The target is a MmcQ/YjbR family DNA-binding protein from Proteiniclasticum sp. QWL-01.

Target sequence: MAIHKSDQFSQRIRDVIEADWSVRPDRPWPDQPRYEVFRHQLSGKWFGVMMVIAGDKIGLAGPDPAAILNLKGDPLQISFLLCQPGFRPAWHMNKKHWFTVLLDGTVGIEPIRELIRISHGLTE

Starting nanobody (VHH), numbered sequentially along the chain: EVQLQASGGGLVQAGGSLRLSCAASRSISSFIVMGWYRQAPGKQRELVASISSKGKTYYPDSVKGRFAISRDNAENTVYLQMNSLKPEDTAVYYCNTVTRDMEEFWGQGTQVTVSS

A model of the two together, with the target as the first chain:
Amino acid sequence: MAIHKSDQFSQRIRDVIEADWSVRPDRPWPDQPRYEVFRHQLSGKWFGVMMVIAGDKIGLAGPDPAAILNLKGDPLQISFLLCQPGFRPAWHMNKKHWFTVLLDGTVGIEPIRELIRISHGLTE
Amino acid sequence: EVQLQASGGGLVQAGGSLRLSCAASRSISSFIVMGWYRQAPGKQRELVASISSKGKTYYPDSVKGRFAISRDNAENTVYLQMNSLKPEDTAVYYCNTVTRDMEEFWGQGTQVTVSS
Repeated sequence: MAIHKSDQFSQRIRDVIEADWSVRPDRPWPDQPRYEVFRHQLSGKWFGVMMVIAGDKIGLAGPDPAAILNLKGDPLQISFLLCQPGFRPAWHMNKKHWFTVLLDGTVGIEPIRELIRISHGLTE
Repeated sequence: EVQLQASGGGLVQAGGSLRLSCAASRSISSFIVMGWYRQAPGKQRELVASISSKGKTYYPDSVKGRFAISRDNAENTVYLQMNSLKPEDTAVYYCNTVTRDMEEFWGQGTQVTVSS
């Protein structure tokens, strides 16, 4: 089932973040319990925001739920990523410095891991 | 630009109460969420209370029933009432907000120390 696979993929991403950066997400939005924030431990700055949103809000067909991860990136790199499958302009965040990756398996775990590493470095 | 000023920390005996205040430099009705976090030395900053623009609240189990967050839109202030305090609640407490543009702002911390 697509939703079940997406939940497993999202969990693998959480596991990678915990393994590599010792960060567990928090959920600061009571109205949006499926929005999760990954923060630097000392500064509290976000380096990733995981969400579940209606798919048509990011240009997918129909309103079925889509799991996404917002990450910070260099604007030039973002312009290249947006030409590739599985990437979208940032949902609800500054589109110049953030981008959205779909957590549906279109982009593999290891490429996403490298994008997280870049976002973590840019938000230091 | 949002500036947040946290205050109300101090030293209190276990079982006691404190009320923290977080004053904002602009109308808090424009924020999607405001929250209180705490950080003990060497630990990750943790969420202890949040309140949405619609008044919905969240508390982790470690403080649920003891802490209460509230907001006063007229005063642009968010409060954290902390009751039945325990030594484990000792930390620097930070208020924070997220704007509708998904920008996050932090206040300066206020120290809460609970003696046994």

All structures and outcomes here come from computational predictions judged at the binding interface, and none was measured.

## Step 1: S52Y

The replacement S52Y in CDR2 ranked worse than the starting design, which remained the lead. Ser52 had hydrogen-bonded to the target's Asp31, and the tyrosine variant could not be placed with confidence. Tyrosine also has a hydroxyl, but probably holds it too far out to make the same bond.

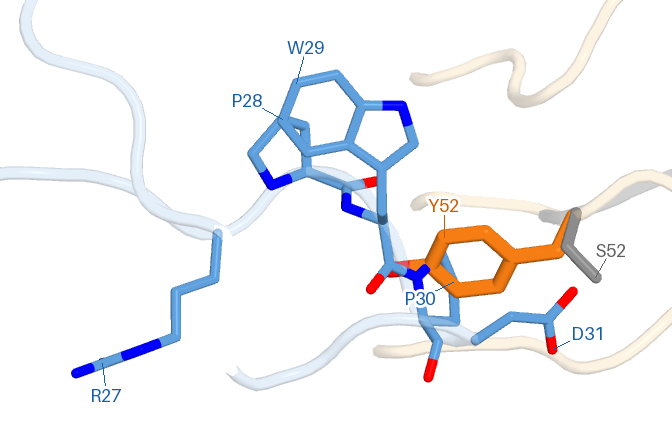
S52Y laid onto the earlier pose near target Arg27 to Asp31, with the old side chain gray, the new one orange and target residues blue. Dashes in these pictures mark polar contacts in a single prediction; a bond that most other predictions lack is treated as absent in the text.

## Step 2: M102F

With M102F in CDR3, the modelled interface improved, and this became the current lead. Met102 had rested against the target's Trp29, Trp46, His92 and Met93. Phenylalanine kept those partners and also reached target Tyr35 and Met51, suggesting that a broad, rigid ring fills this aromatic and methionine-rich pocket better than a flexible chain.

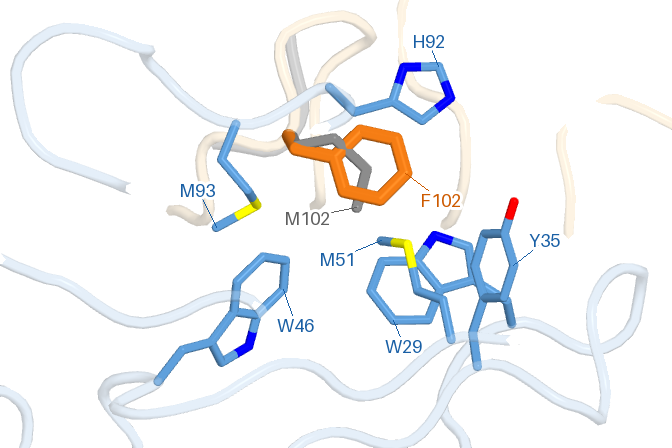
M102F among target Trp29, Tyr35, Trp46, Met51, His92 and Met93.

## Step 3: K56N

Predicted binding was essentially unchanged by K56N in CDR2, and the lead kept its lysine. Lys56 lay against target Pro30 and Asp31, whereas asparagine hydrogen-bonded to that aspartate, and the binder's Leu47 gained contact with target Pro28. The exchange appears to have been roughly even.

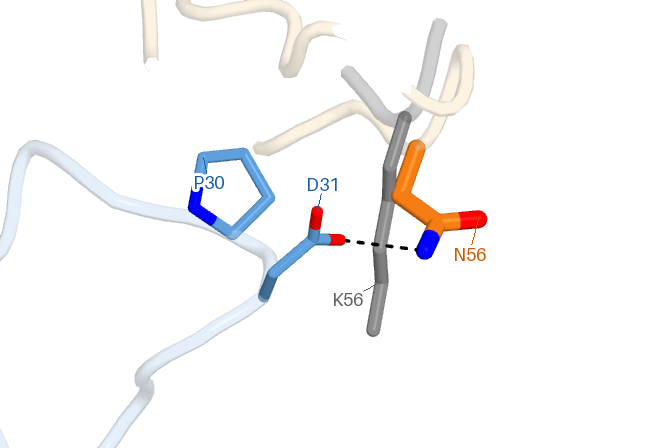
K56N beside target Pro30 and Asp31.

## Step 4: K56W

At the same position, K56W was predicted to be harmful and was dropped. No reliable pose showed what became of lysine's contacts with target Pro30 and Asp31. Since asparagine had been tolerated, the bulky indole is a likelier cause than the loss of positive charge.

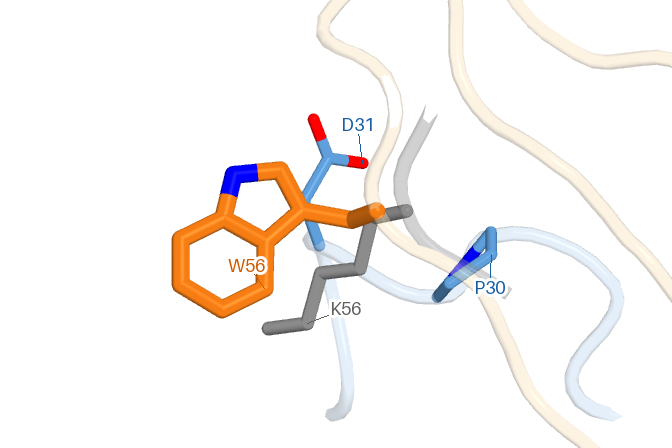
K56W beside target Pro30 and Asp31.

## Step 5: F102L

F102L in CDR3 produced a large predicted loss, so Phe102 stayed. The ring had reached across the target pocket from Trp29 and Trp46 to Tyr35 and Met51, while the leucine variant had no dependable pose. Hydrophobicity alone seems insufficient here, perhaps because leucine lacks both the reach of methionine and the flat face of phenylalanine.

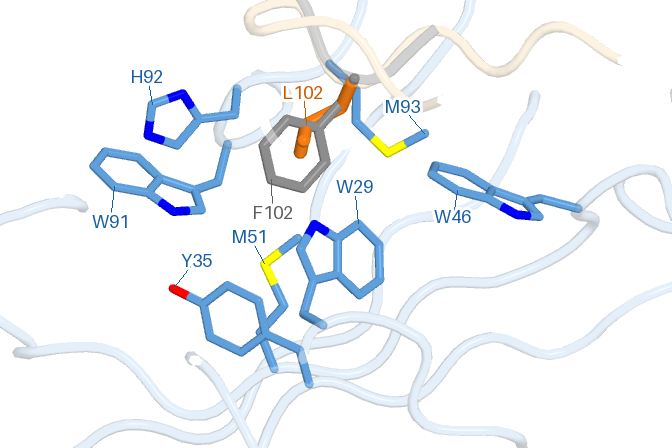
F102L with target Trp29, Tyr35, Trp46, Met51 and Trp91 to Met93.

## Step 6: F102I and E104Y

The paired CDR3 replacements F102I and E104Y ranked far worse than the current lead, and neither was kept. They removed both the pocket-filling ring and Glu104, which had formed a salt bridge with target Arg39 and a hydrogen bond with target Trp46. The resulting pose was uncertain, and the loss cannot be divided between the two changes.

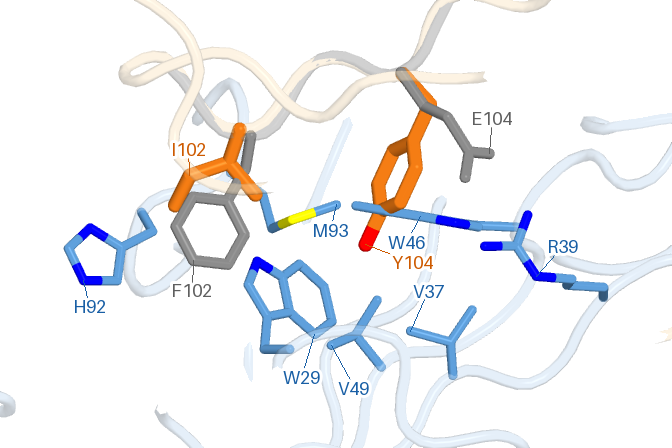
F102I and E104Y laid onto the earlier pose, near target residues including Trp29, Arg39 and Trp46.

## Step 7: V33K

Predicted binding was sharply reduced by V33K in CDR1, which was discarded. Val33 had sat against target Trp29, and the lysine variant gave no trustworthy arrangement. A long, charged side chain is plausibly a poor match for a close nonpolar contact.

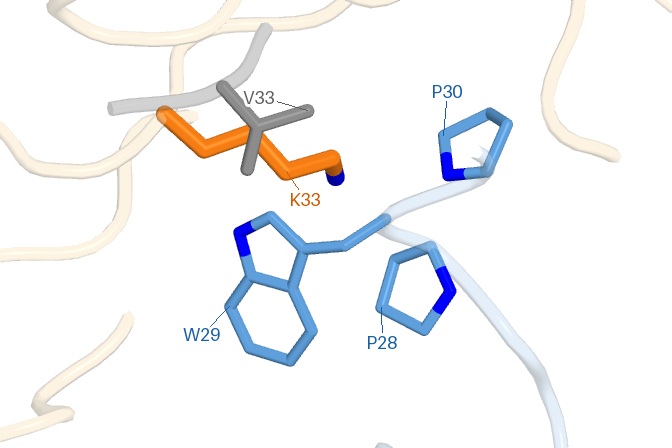
V33K next to target Pro28, Trp29 and Pro30.

## Step 8: T57Y

T57Y in CDR2 ranked about the same as the current lead and was not carried forward. Threonine only grazed target Pro30, and the much larger tyrosine did no more. Position 57 therefore seems to lie at the margin of the site, where extra surface adds little.

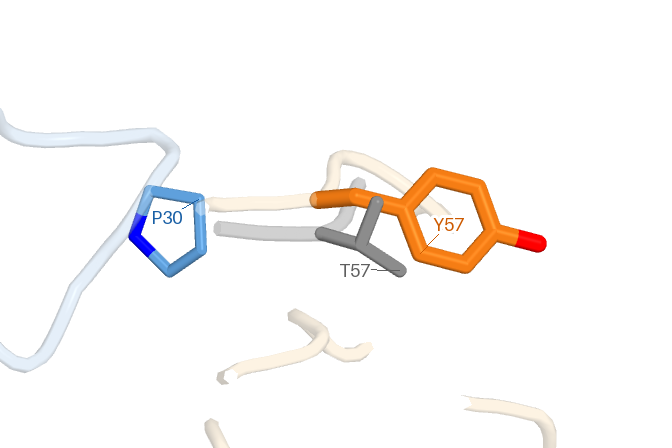
T57Y near target Pro30.

## Step 9: S50F

The modelled interface deteriorated greatly with S50F in CDR2, so serine was retained. Ser50 had hydrogen-bonded to the backbone of target Pro28 while touching target Pro30. Phenylalanine cannot make that bond and may crowd the loop, although there was no confident model to confirm a clash.

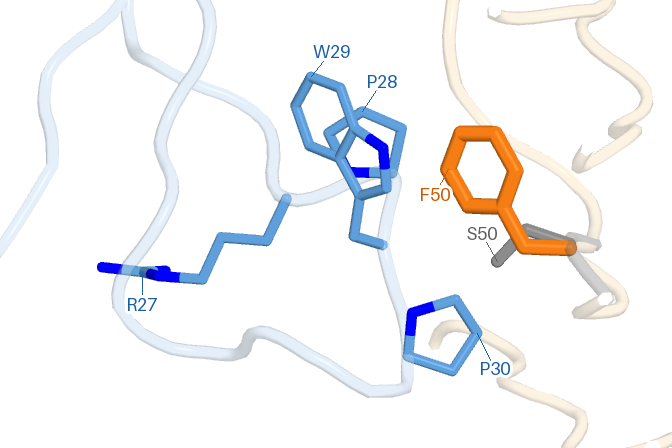
S50F laid onto the earlier pose beside target Arg27 to Pro30.

## Step 10: V33S

V33S in CDR1 ranked far worse, leaving the lead as it was. Valine had provided nonpolar surface against target Trp29, and without it the binder could not be positioned reliably. With both small serine and long lysine disfavored, the position appears to need something close to valine's size and shape.

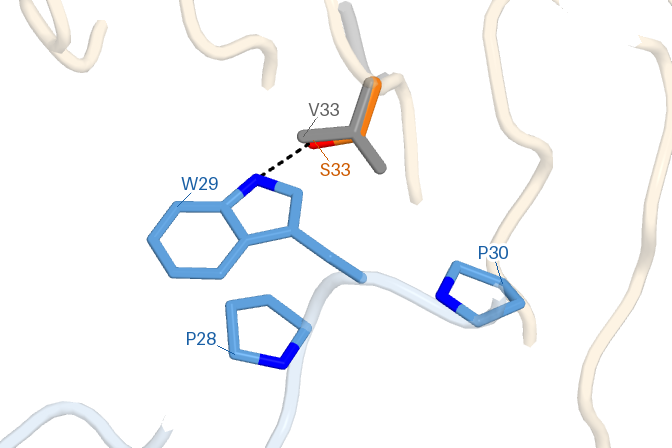
V33S next to target Pro28, Trp29 and Pro30.

## Step 11: S52R

S52R in CDR2 was predicted to be very harmful and was set aside. Serine's hydrogen-bond partner, target Asp31, might look like a natural match for arginine, but no credible pose emerged. An opposite charge nearby probably helps only if the side chain has the room and geometry to meet it.

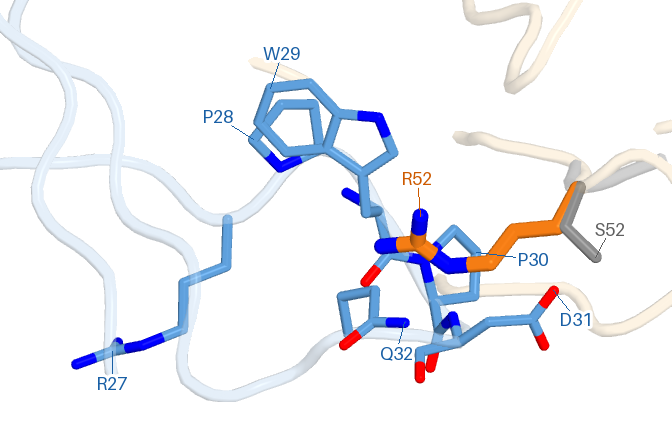
S52R laid onto the earlier pose beside target Arg27 to Gln32.

## Step 12: I32S

I32S in CDR1 produced a large predicted gain and joined Phe102 in the current lead. Isoleucine had leaned on target Trp29, whereas serine hydrogen-bonded to it, and the neighboring binder residue Val33 gained contact with target Pro28. Tryptophan offers a polar NH as well as a hydrophobic face. A small hydroxyl side chain may exploit that polarity while letting CDR1 settle closer.

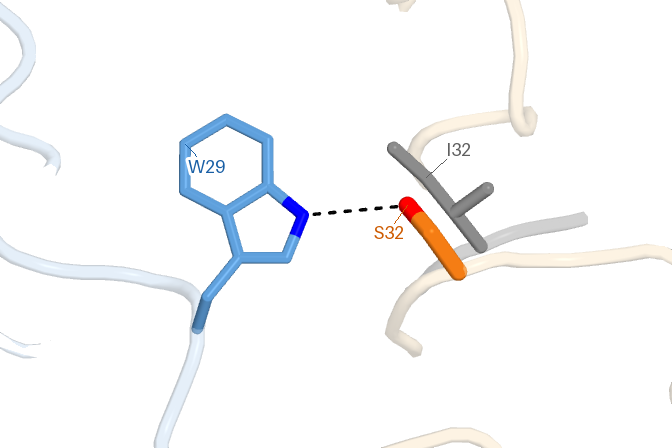
I32S beside target Trp29.

## Step 13: E104D

Predicted binding was improved by E104D in CDR3, and the replacement was carried forward. Aspartate preserved the salt bridge to target Arg39 and the packing against target Trp46, but lost glutamate's hydrogen bond to that tryptophan.

The framework contacts shifted too. Binder Tyr37 lost its hydrogen bond and packing with target Arg39 and gained packing against target Asp26. Binder Gln39 bonded to the backbone of target Gln41, and binder Arg45 met target Gly44. The shorter acid may have let this face seat better, though no single contact explains the gain.

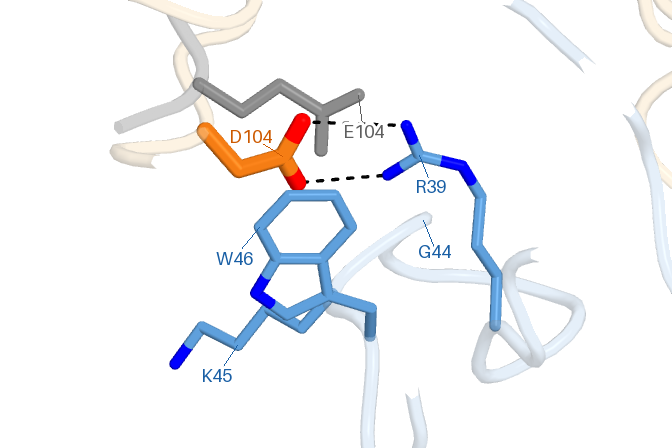
E104D with target Arg39, Gly44, Lys45 and Trp46.

## Step 14: V33T

V33T in CDR1 was predicted to be harmless but no better, so Val33 stayed. Threonine kept valine's contacts with target Pro28 and Trp29 and added a hydrogen bond to the Pro28 backbone, while binder Ser50 lost its own bond there. Binder Ser52 traded its bond to target Asp31 for packing against that residue and target Pro30. Binder Asp104 gained a bond to target Trp46, and binder Arg45 left target Gly44.

These changes apparently cancelled out. Threonine is branched like valine, which may be why it was tolerated where serine was not.

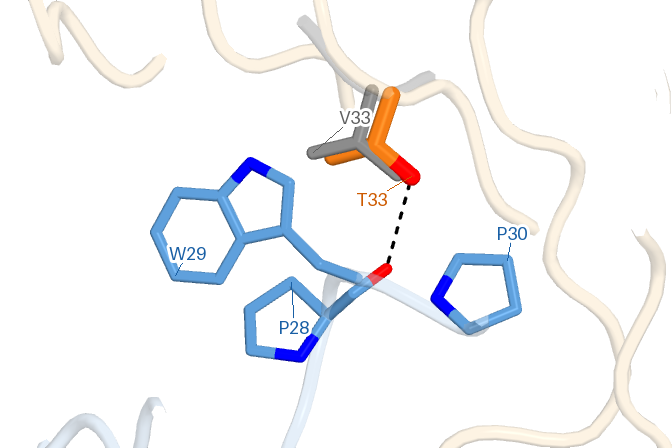
V33T next to target Pro28, Trp29 and Pro30.

## Step 15: S52L

With S52L in CDR2, predicted binding was about unchanged, and the lead kept serine. Leucine exchanged the hydrogen bond to target Asp31 for packing along target Trp29, Pro30 and Asp31, while binder Lys56 lost touch with that aspartate. The bond thus seems replaceable, and the losses with tyrosine and arginine more likely reflected their size or shape.

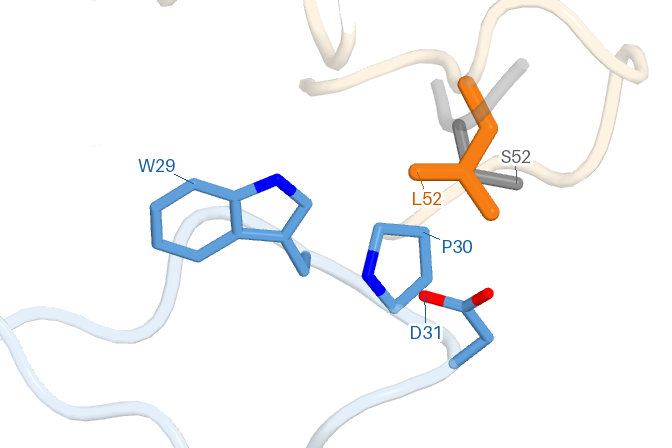
S52L beside target Trp29, Pro30 and Asp31.

## Step 16: S32V

S32V in CDR1 ranked worse and was not adopted. Serine's hydrogen bond to target Trp29 gave way to a glancing contact. Binder Val33 and Arg45 lost target Pro28 and Gly44, respectively, although binder Tyr37 regained its bond to target Arg39 and binder Ser52 touched target Pro30. Valine and isoleucine both trailed serine, supporting a preference for a small polar residue here.

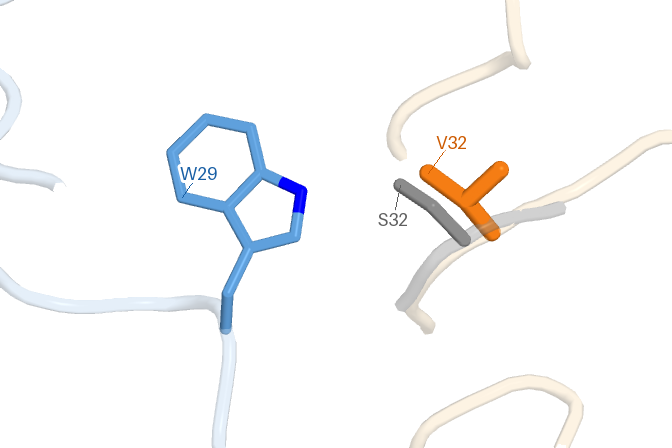
S32V beside target Trp29.

## Step 17: Y58D and V98I

Together, Y58D in CDR2 and V98I in CDR3 were predicted to be helpful, and both entered the current lead. Asp58 lay against target Pro30, as tyrosine had. Ile98 kept valine's contacts with target Trp29 and Trp46 and extended to target Pro28. Binder Tyr37 recovered its hydrogen bond and packing with target Arg39, and binder Leu47 met target Pro28. Isoleucine's extra carbon may fill a small gap, but neither replacement was tried alone, so the gain belongs to the pair.

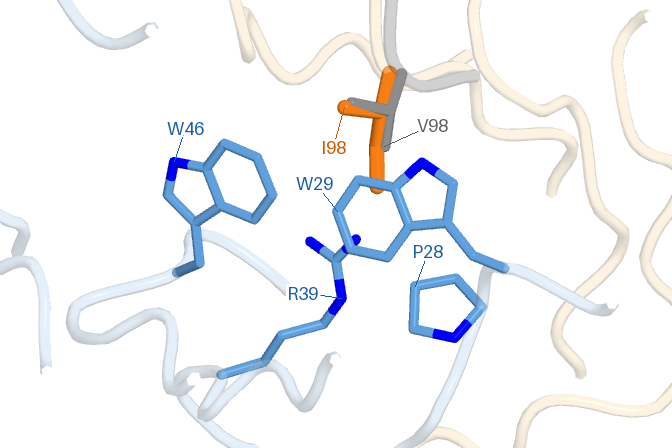
V98I among target Pro28, Trp29, Arg39 and Trp46.

## Step 18: S52M and F102S

Combining S52M in CDR2 with F102S in CDR3 led to a large predicted loss, and both were rejected. In the lead, Ser52 engaged target Pro30 and Asp31, and Phe102 filled its pocket, by now also touching target Val49. The variant had no reliable pose. Losing the ring is the likelier cause, given how leucine fared at each position, but this step did not separate the two.

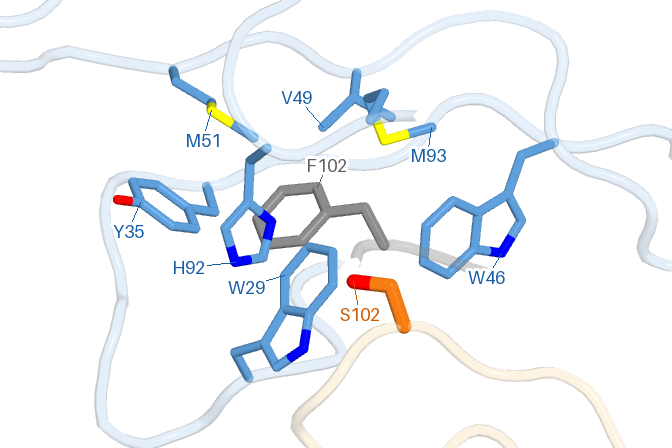
F102S among target Trp29, Tyr35, Trp46, Val49, Met51, His92 and Met93.

## The final design and what the predictions favor

The best design was the lead from step 17, which carried I32S, Y58D, V98I, M102F and E104D. It ranked far better than the start, and its interface was predicted with confidence.

Final sequence: EVQLQASGGGLVQAGGSLRLSCAASRSISSFSVMGWYRQAPGKQRELVASISSKGKTDYPDSVKGRFAISRDNAENTVYLQMNSLKPEDTAVYYCNTITRDFEDFWGQGTQVTVSS

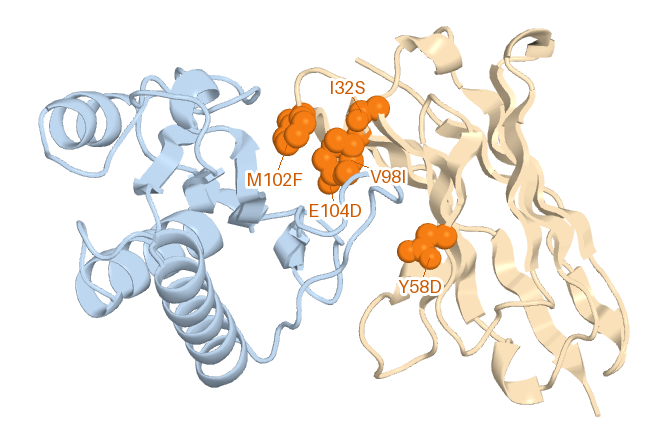
The whole final complex, with the target pale blue, the binder pale orange and side chains that differ from the start as orange spheres.

In CDR3, the predictions favor phenylalanine at binder position 102, in the target pocket lined by Trp29, Tyr35, Trp46, Val49, Met51, His92 and Met93. They also favor an acid at 104 facing target Arg39, with aspartate ahead of glutamate. Binder Ile98 supplied nonpolar packing against both tryptophans, though its benefit was seen only together with Asp58. The binder's framework residues Tyr37, Gln39, Arg45 and Trp106 added hydrogen bonds but were never varied.

Along the target loop from Pro28 to Asp31, the predictions mostly favor compact binder side chains: a small hydrogen-bonding residue at 32, valine or similarly shaped threonine at 33, serine at 50, and serine or leucine at 52. The choices to avoid are branched hydrophobic residues at 32, serine or lysine at 33, large aromatics at 50, 52 or 56, arginine at 52, and giving up the ring at 102.